User: The target is a bacterial serine/threonine protein kinase, or possibly one domain of it, and the binder is an 82-residue minibinder.
Target sequence: MDTSCPGCGIRLAAIEGPVHRYIESSPACWALYGEVLVREYQDPAHMAVHRLTVDAYAVQHPGRPGRQAMQSVGGHLLSMYAVLELGSSHQDATGLIARAVKQVRFRWLEPPASMGPLTVTSVAQAAGAVEHCLAVQRWAESAWQAWAAHHCTIRQWATDLRQ
Starting binder sequence: MTLNEEIDELVEDAFDLRMEIKGPGGIVLEKFAEKIAKLKNLKERIKELKKLKKFLKEQDFLETSAVILDANIEEVIEEYES

Here is the predicted structure of the unmutated complex.
């Protein structure tokens, strides 16, 4: 029996298993994401895109209003802005998140009705590190575009941060 | 919310982060969370949170959940010491 993931909307065969408390997903979606993460932890060529992998997944699974959910969505969107629009290194984007969590008064950003056509399933199909990294890049770009209604807010938060 | 209740929430966040960390650092993270969950004394819980914060800094995990956890630990420590 297939179920729809409450975050990204992908339909997968239902399974029993754990989910994250505020990165809300179906158990099947979370398990598939876990497989993608294992792939990235197993070798540096896959790990190279890890920043974008975790950003794309989190913003497609924003959960419900709450402190950690607001910090997660806001922080991941800021990281995506830094990497995808500003060309920042992945390490610099992680540093930006750390500053933002201390300085930004995150608020709930209404999630888009559609999270875009690419999901973790798009990456799970990749055969090898080059294809994996290209798939993650496209996935992250698609997810960022889905949040276009909030791009101005994210840019403003980034501009207001003390360097 | 009391400091102990805030620490309980941080412990749960650490267990969630454990699920994202697929390397050996995840095991260490889990052990920190388990130890803090068992402690009742606020002073001892803060002492262990400081060790966890140092561990998170040393690992430099890319997961935003780790960055958020580190920042929220810092806030609890600052509140305790103020």
């Amino acid at each position: 029996m297939d179920t729809s993931c409450p975050g990204c909307g992908i339909r997968l065969a239902a399974i029993e298993g754990p989910v994250h408390r505020y990165i809300e997903s179906s158990p099947a979606c979370w398990a598939l994401y876990g497989e993608v993460l294992v792939r990235e932890y197993q070798d540096p060529a896959h790990m190279a895109v890890h920043r974008l992998t975790v950003d794309a997944y989190a913003v497609q699974h924003p959960g419900r209003p709450g402190r950690q959910a607001m910090q997660s969505v806001g922080g991941h969107l800021l990281s995506m802005y830094a990497v995808l629009e500003l060309g920042s290194s992945h390490q610099d984007a992680t540093g930006l998140i750390a500053r933002a969590v201390k300085q930004v008064r995150f608020r709930w950003l209404e999630p888009p009705a559609s999270m875009g056509p690419l999901t973790v399933t798009s990456v799970a199909q990749a055969a090898g590190a080059v294809e994996h990294c290209l798939a993650v890049q496209r996935w992250a770009e698609s997810a960022w575009q889905a949040w276009a209604a909030h791009h101005c807010t994210i840019r403003q938060w980034a501009t207001d941060l003390r360097q | 919310m009391t400091l102990n209740e805030e620490i309980d929430e941080l412990v749960e966040d650490a267990f969630d982060l454990r699920m994202e960390i697929k390397g050996p650092g995840g095991i260490v993270l889990e052990k920190f969370a388990e130890k803090i969950a068992k402690l009742k004394n606020l002073k001892e819980r803060i002492k262990e949170l400081k060790k966890l914060k140092k561990f998170l800094k040393e690992q430099d995990f890319l997961e935003t959940s780790a960055v958020i956890l580190d920042a929220n630990i810092e806030e609890v420590i600052e509140e305790y010491e103020s």
Every structure and every outcome discussed here is computed from modelled complexes of the two chains, not measured. The first variant changes the starting design at three places: Glu20 to Thr and Lys22 to Val in a loop, and Thr64 to Trp at the start of helix 4. How does it fare?

Reply: Predicted affinity decreases sharply, so the starting design remains the best design so far. There, the binder's Glu20 packs on the target's Trp30, Lys22 lies along Gly34, Leu37, Val38 and Tyr41, and Thr64 hydrogen-bonds to Arg51 and His76 while packing on His76 and Ile97. The variant has no reliable modelled placement, so its new contacts can't be read. One possible reason is that Trp is far too bulky for the spot a small Thr fills, but the three substitutions aren't separated.

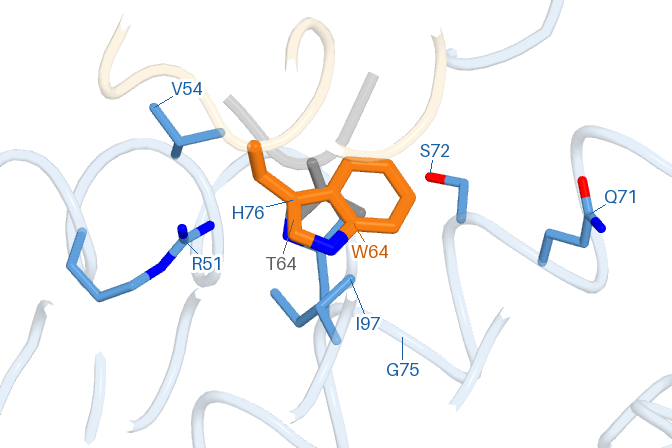
Thr64 to Trp, with the old side chain gray, the new one orange and target residues including Arg51, His76 and Ile97 blue. Throughout, dashed lines are the polar contacts of just the one model drawn; the text counts only contacts that most of the models share.

User: Next is a single substitution in helix 1 of the starting design, Asp16 to Ser. Asp16 faces the target's Arg21. What happens?

Reply: It is predicted to be advantageous, and Ser16 is carried forward in the new best design so far. Asp16 packs on the target's His20 and Arg21 and forms a salt bridge with Arg21. Ser16 gives up that charge pairing, but still packs on His20 and hydrogen-bonds to the backbone of Arg21. The binder's Glu20 also gains packing on His20. A small polar side chain probably suits this spot well enough to outweigh the lost salt bridge, perhaps because Asp13 already pairs with the same arginine.

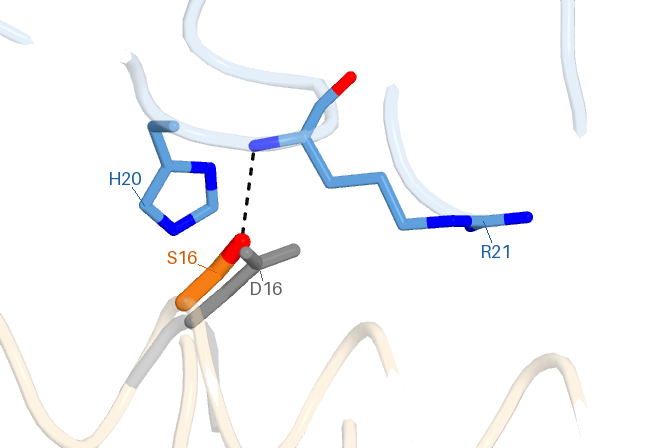
Asp16 to Ser beside the target's His20 and Arg21.

User: With Ser16 in place, a variant combines Leu17 to Met in helix 1, Glu20 to Ile in the loop and Glu75 to Ile in helix 4. Does the interface hold up?

Reply: No, the modelled interface deteriorates badly, and the variant is dropped. Leu17 has only a slight contact with the target's His20, and Met17 has none that lasts. Glu20 hydrogen-bonds to His20 and packs on His20 and Trp30; Ile20 turns to Trp30, Leu37 and Tyr41. Glu75 forms a salt bridge with Arg67, whereas Ile75 only grazes Val101 and Lys102. Losing polar and charged partners is a likely factor, though the blame can't be divided among the three.

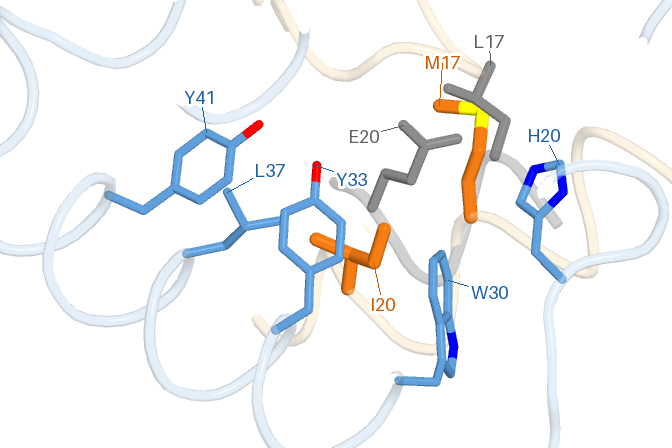
Glu20 to Ile and Leu17 to Met, with the target's His20, Trp30, Leu37 and Tyr41 among the residues drawn.

User: The following variant makes one change to the best design so far: Phe61 to Gln, in the loop before helix 4. Phe61 has no steady contact with the target. Is the swap neutral?

Reply: Far from it: the substitution is predicted to be strongly damaging here. Gln61 doesn't reach the target steadily either. The differences appear around it: Lys22 loses its packing on the target's Gly34 and Leu37, and Leu62 loses its packing on His50, while the backbone of Glu20 gains a hydrogen bond to Tyr41. Phe61 may help to hold the loops in place from within the binder, but the contacts alone don't prove that.

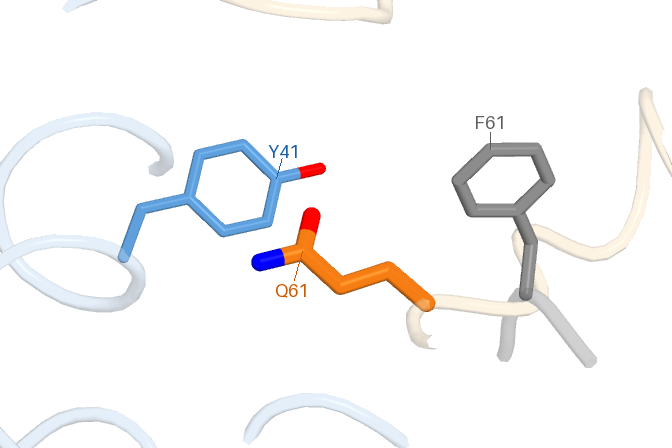
Phe61 to Gln, with the target's Tyr41.

User: Now three together: Glu20 to Leu, Leu62 to Met in the loop before helix 4, and Glu74 to Asp in helix 4. What do the predictions say?

Reply: They say binding is severely impaired. Leu20 packs on the target's Trp30, Tyr33 and Leu37, but the hydrogen bond and packing that Glu20 has with His20 are gone. Met62 keeps the backbone hydrogen bond to Arg51 and the packing on His50, yet loses Thr94. Asp74 actually gains a salt bridge with Lys102, which Glu74 only brushes. That gain evidently doesn't compensate for the rest, and the lost polar contact at position 20 is one plausible cost.

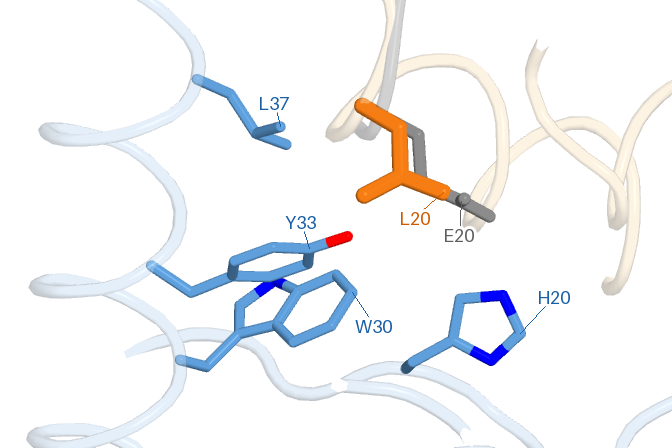
Glu20 to Leu near the target's His20, Trp30, Tyr33 and Leu37.

User: Another triple variant shortens side chains: Glu20 to Asp, Lys22 to Ser and, in helix 4, Asn72 to Ser. Does the best design so far tolerate it?

Reply: It doesn't; predicted affinity falls by a large margin. The old contacts at stake are Glu20 with the target's His20 and Trp30, Lys22 with Gly34, Leu37, Val38 and Tyr41, and the hydrogen bonds from Asn72 to Arg67 and Gln71. The model gives no dependable placement for the variant, so nothing can be said about what replaces them. Shorter side chains may simply reach less of the target, even where polarity is kept.

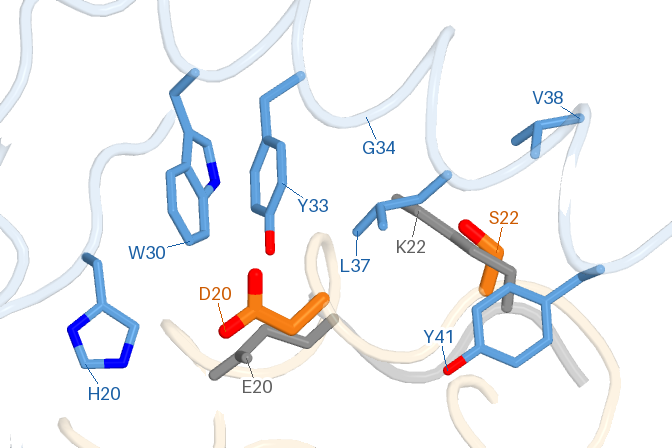
Glu20 to Asp and Lys22 to Ser, with the target's His20, Trp30, Leu37 and Tyr41 among the residues drawn.

User: What about Asp13 to Glu in helix 1, combined with Met19 to Phe and Lys22 to Ile in the loop that follows?

Reply: This combination, too, is predicted to be highly damaging. Asp13 forms a salt bridge with the target's Arg21, hydrogen-bonds to Gln68 and packs on Tyr22 and Gln68. Met19 packs on Pro18 and Trp30, and Lys22 covers Gly34, Leu37, Val38 and Tyr41. Again the new complex is too uncertain to read. Glu13 keeps the charge but is longer, so size may matter as well as charge, but no single substitution can be singled out.

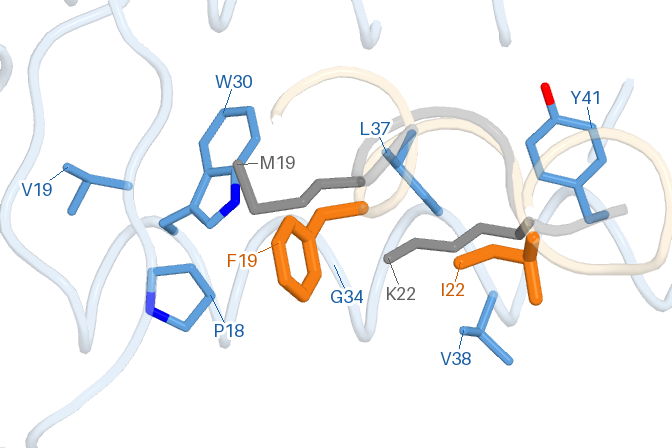
Lys22 to Ile and Met19 to Phe, with the target's Pro18, Trp30, Leu37 and Tyr41 among the residues drawn.

User: Position 20 now changes by itself: Glu20 to Ile on the best design so far. What does that show?

Reply: Binding is predicted to be impaired, plainly though less drastically than in the triple variants. Since nothing else changes, the loss belongs to this substitution. Ile20 still packs on the target's Trp30 and gains Leu37, but it drops the hydrogen bond to His20 and the packing there. The likely reason is that a purely greasy side chain can't replace Glu's polar contact.

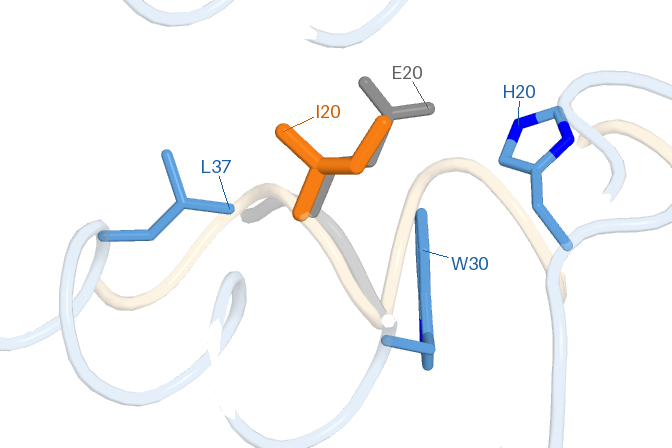
Glu20 to Ile beside the target's His20, Trp30 and Leu37.

User: A subtler single substitution is Ile21 to Val, one residue further along the loop. It removes just one carbon. Does it register?

Reply: It does: predicted affinity decreases. Yet Ile21 makes only a marginal contact with the target's Tyr41, and Val21 does the same. The contacts therefore don't explain the result. A small loss of packing inside the binder is possible, but that remains a guess, and Ile21 stays.

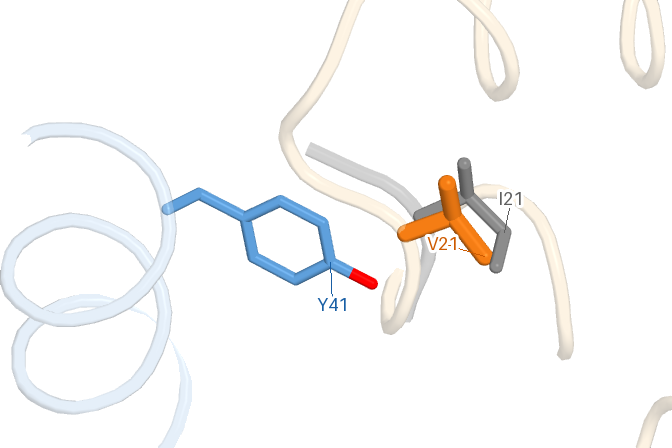
Ile21 to Val near the target's Tyr41.

User: Next come Glu12 to Arg in helix 1, Thr64 to Ile, and Glu74 to Lys in helix 4. How does this variant compare?

Reply: Its modelled interface is much worse than that of the best design so far. Arg12 packs on the target's Arg21, and Lys74 sits near Lys102, so both changes put positive charge beside positive charge. Ile64 packs on Gly75, His76 and Ile97, but loses the hydrogen bond that Thr64 makes to Arg51. Charge repulsion is a reasonable explanation for part of the loss, with the share of each substitution unknown.

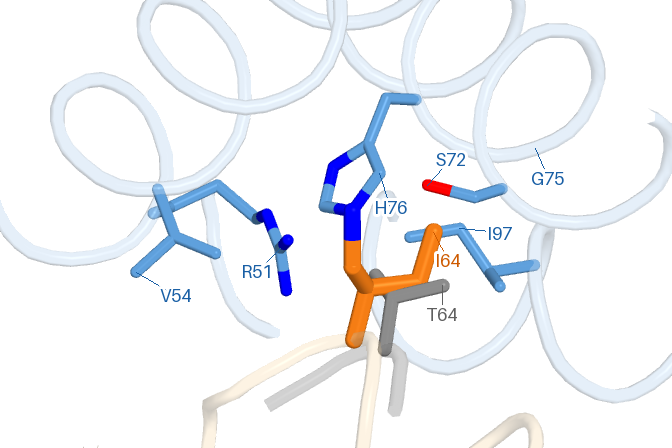
Thr64 to Ile, with the target's Arg51, Gly75, His76 and Ile97 among the residues drawn.

User: Another variant joins Ser16 to Asn, Glu20 to Ile and Glu75 to Asn. Any better?

Reply: No, predicted affinity decreases greatly. Ser16 packs on the target's His20 and hydrogen-bonds to the backbone of Arg21, Glu20 contacts His20 and Trp30, and Glu75 pairs with Arg67. The variant's placement isn't trustworthy enough to show what survives. Ile20 is already unfavorable alone, and Asn75 has no charge with which to pair with Arg67, so both may contribute.

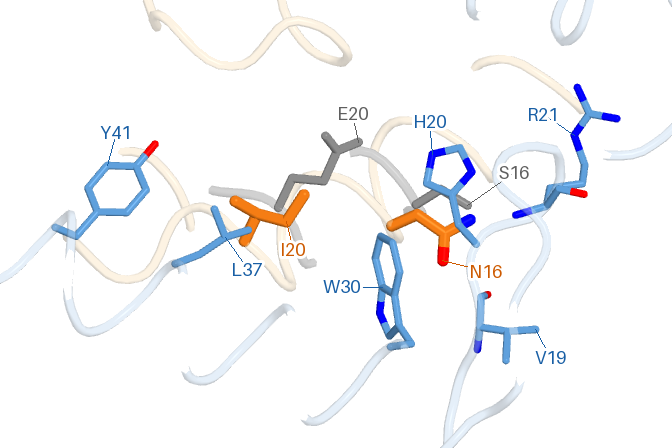
Glu20 to Ile and Ser16 to Asn, with the target's His20, Arg21, Trp30 and Leu37 among the residues drawn.

User: Consider Asp13 to Asn, Glu20 to Met and Glu63 to Lys, the last in the loop just before helix 4. What is the result?

Reply: The prediction is a heavy loss, and the binder shifts on the target. Asn13 keeps the hydrogen bond to Gln68 but not the salt bridge with Arg21. Met20 packs on Trp30, Tyr33, Gly34 and Leu37 without the hydrogen bond to His20. Glu63 hydrogen-bonds to Tyr41 and His50; Lys63 holds neither. Lys22 also loses its packing on Gly34, Leu37 and Tyr41. Removing two or three negative charges near a partly basic surface probably hurts, but the shift blurs any finer account.

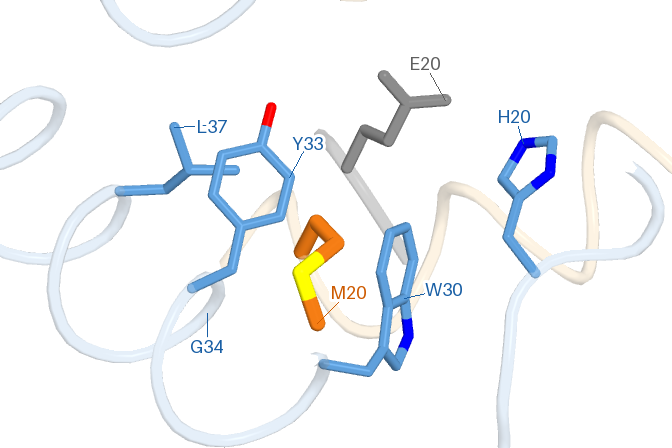
Glu20 to Met, with the target's His20, Trp30, Tyr33 and Leu37 among the residues drawn.

User: Now Arg appears at both position 20 and position 63, along with Glu75 to Met. Does the best design so far gain from that?

Reply: It loses, and by a wide margin. Arg20 packs on the target's Trp30, Tyr33 and Leu37 but gives up His20. Arg63 merely skims Thr94, in place of Glu63's hydrogen bonds to Tyr41 and His50. Met75 packs on Val101 instead of pairing with Arg67. The binder also moves, and some helix 4 packing increases. That extra packing seems a poor trade for the lost polar and charged contacts.

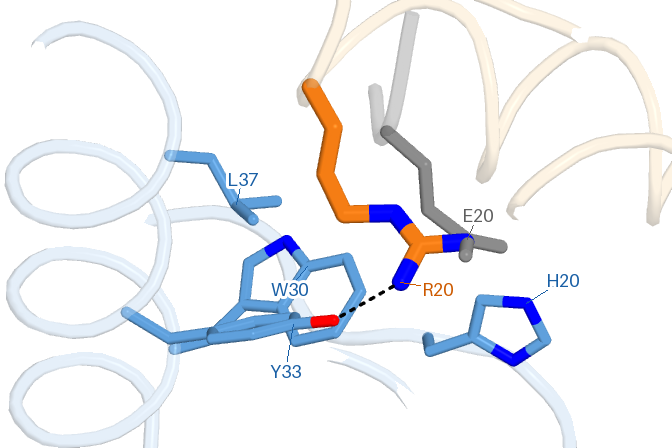
Glu20 to Arg beside the target's His20, Trp30, Tyr33 and Leu37.

User: A milder-looking set is Asp13 to Asn, Ser16 to Asn and Glu74 to Gln. Is it tolerated?

Reply: Not quite: the set is predicted to impair binding, though not as severely as most triples. Asn16 keeps both of Ser16's contacts, with His20 and the backbone of Arg21. Asn13 keeps its hydrogen bond to Gln68 but loses the salt bridge with Arg21 and the packing on Tyr22, while Glu12 takes up a salt bridge with Arg21. Gln74 loses a slight contact with Lys102. Less negative charge facing Arg21 and Lys102 is the likeliest common thread.

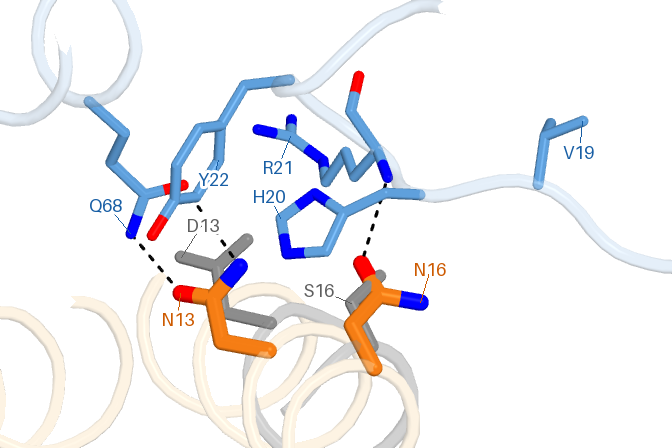
Asp13 to Asn and Ser16 to Asn, with the target's His20, Arg21, Tyr22 and Gln68 among the residues drawn.

User: The next variant brings Phe61 to Gln back, now with Glu63 to Asn and Ile46 to Val. Position 46 lies in helix 3, without steady target contact. What happens?

Reply: Predicted affinity increases, and Val46, Gln61 and Asn63 all join Ser16 in the new best design so far. The binder shifts. Gln61 now packs on the target's His90, and Asn63 hydrogen-bonds to His50 and packs on His50 and Val54, though Glu63's bond to Tyr41 is gone. Glu9 gains a salt bridge with Arg67, while Asp13 trades its salt bridge with Arg21 for a hydrogen bond to Tyr22. Gln61 is damaging alone, so its value probably depends on its companions; which one matters is unresolved.

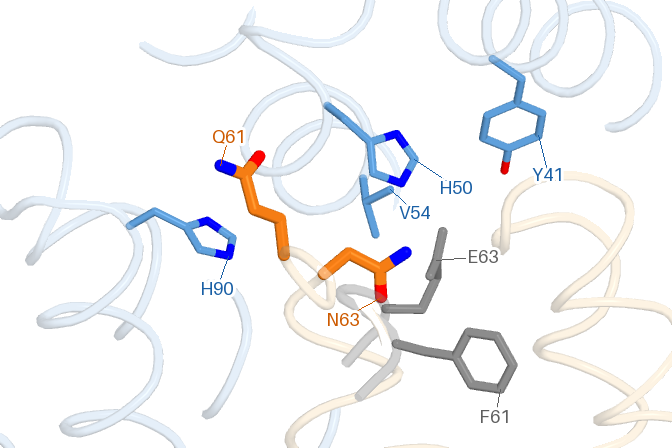
Glu63 to Asn and Phe61 to Gln, with the target's Tyr41, His50, Val54 and His90.

User: On this updated design, a variant takes Glu9 to Gln in helix 1, with Asn72 to Tyr and Glu78 to Ile in helix 4. How does it do?

Reply: Very poorly: the substitutions are together predicted to be severely damaging. Glu9 and Glu78 form salt bridges with the target's Arg67 and Lys102, and both are lost. Gln9 packs on Arg21 instead, and Ile78 finds no steady partner. Tyr72 packs on Arg67 and Gln68 but gives up Asn72's hydrogen bond to Gln71. The binder shifts again, and Asp13 regains its salt bridge with Arg21. Losing two charge pairs is a likely reason for the decline.

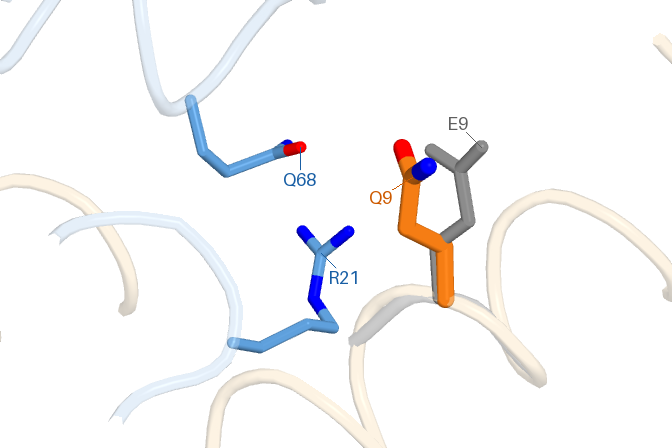
Glu9 to Gln near the target's Arg21 and Gln68, with the old binder laid onto the new pose.

User: And Met19 to Phe, Asn63 to Tyr and Asn72 to Asp, on the same best design so far?

Reply: Binding is predicted to be greatly weakened. Met19 packs on the target's Trp30, Tyr33 and Gly34, and its backbone hydrogen-bonds to Tyr41; Phe19 packs on Pro18 and Trp30 only. Tyr63 hydrogen-bonds to Tyr41 and His50 and still packs on Val54, and Asp72 gains a salt bridge with Arg67. Those gains don't rescue the variant, whose pose shifts and whose Glu9 loses Arg67. The stiff, bulky Phe may fit less well than flexible Met, but the three changes aren't isolated.

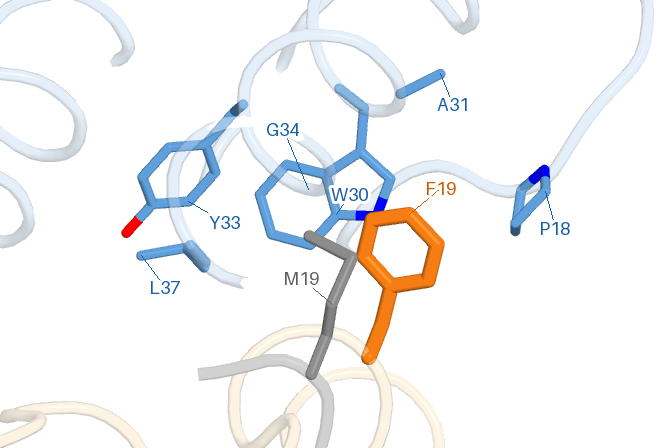
Met19 to Phe, with the target's Pro18, Trp30, Tyr33 and Gly34 among the residues drawn.

User: Which design ends up on top, then?

Reply: The one carrying Asp16 to Ser, Ile46 to Val, Phe61 to Gln and Glu63 to Asn. Its predicted affinity is far higher than the starting design's.
Final binder sequence: MTLNEEIDELVEDAFSLRMEIKGPGGIVLEKFAEKIAKLKNLKERVKELKKLKKFLKEQDQLNTSAVILDANIEEVIEEYES

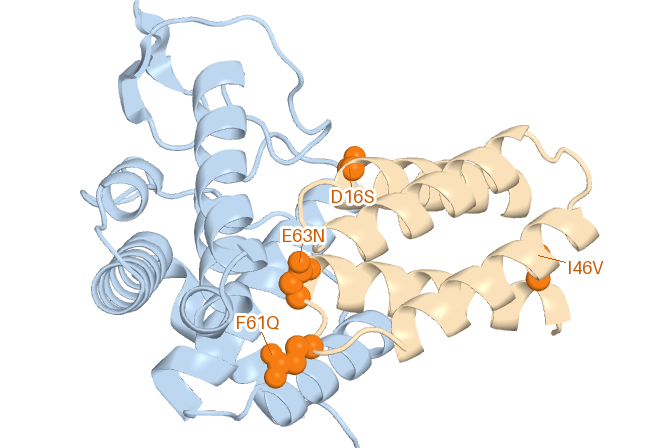
The whole final complex, target pale blue and binder pale orange, with the side chains that differ from the start as orange spheres.

User: What does this target want from a binder?

Reply: The predictions favor acidic side chains facing its basic patches. In the final model, Glu9 pairs with the target's Arg67, Glu12 with Arg21 and Glu78 with Lys102, while Asp13 hydrogen-bonds to Tyr22 and Gln68. Variants that neutralize or reverse such charges all lose, though always in combinations. At position 16, small, polar Ser is favored over Asp.

In the loop, Glu20 is the best-supported choice: Ile fails there alone, and Thr, Leu, Asp, Met and Arg appear only in losing combinations. Flexible Met19 and long Lys22 are also worth keeping, with less certainty. Ile21 is worth keeping too, for reasons the contacts don't show.

Around helix 4, position 64 favors a small side chain that can both hydrogen-bond and pack, as Thr does with Arg51, Asp55, Ser79, His76 and Ile97. Asn63 suits His50 and Val54, and Asn72 suits Gln71. Val67, Ile68 and Ala71 supply greasy packing against Ile97, Ala98 and Val101. Gln61 is favored only alongside Val46 and Asn63.

What to avoid, then, is positive charge near Arg21 and Lys102, greasy replacements for polar contacts, and bulk at position 64. Nor should a new contact be taken as a gain in itself, since several losing variants add some.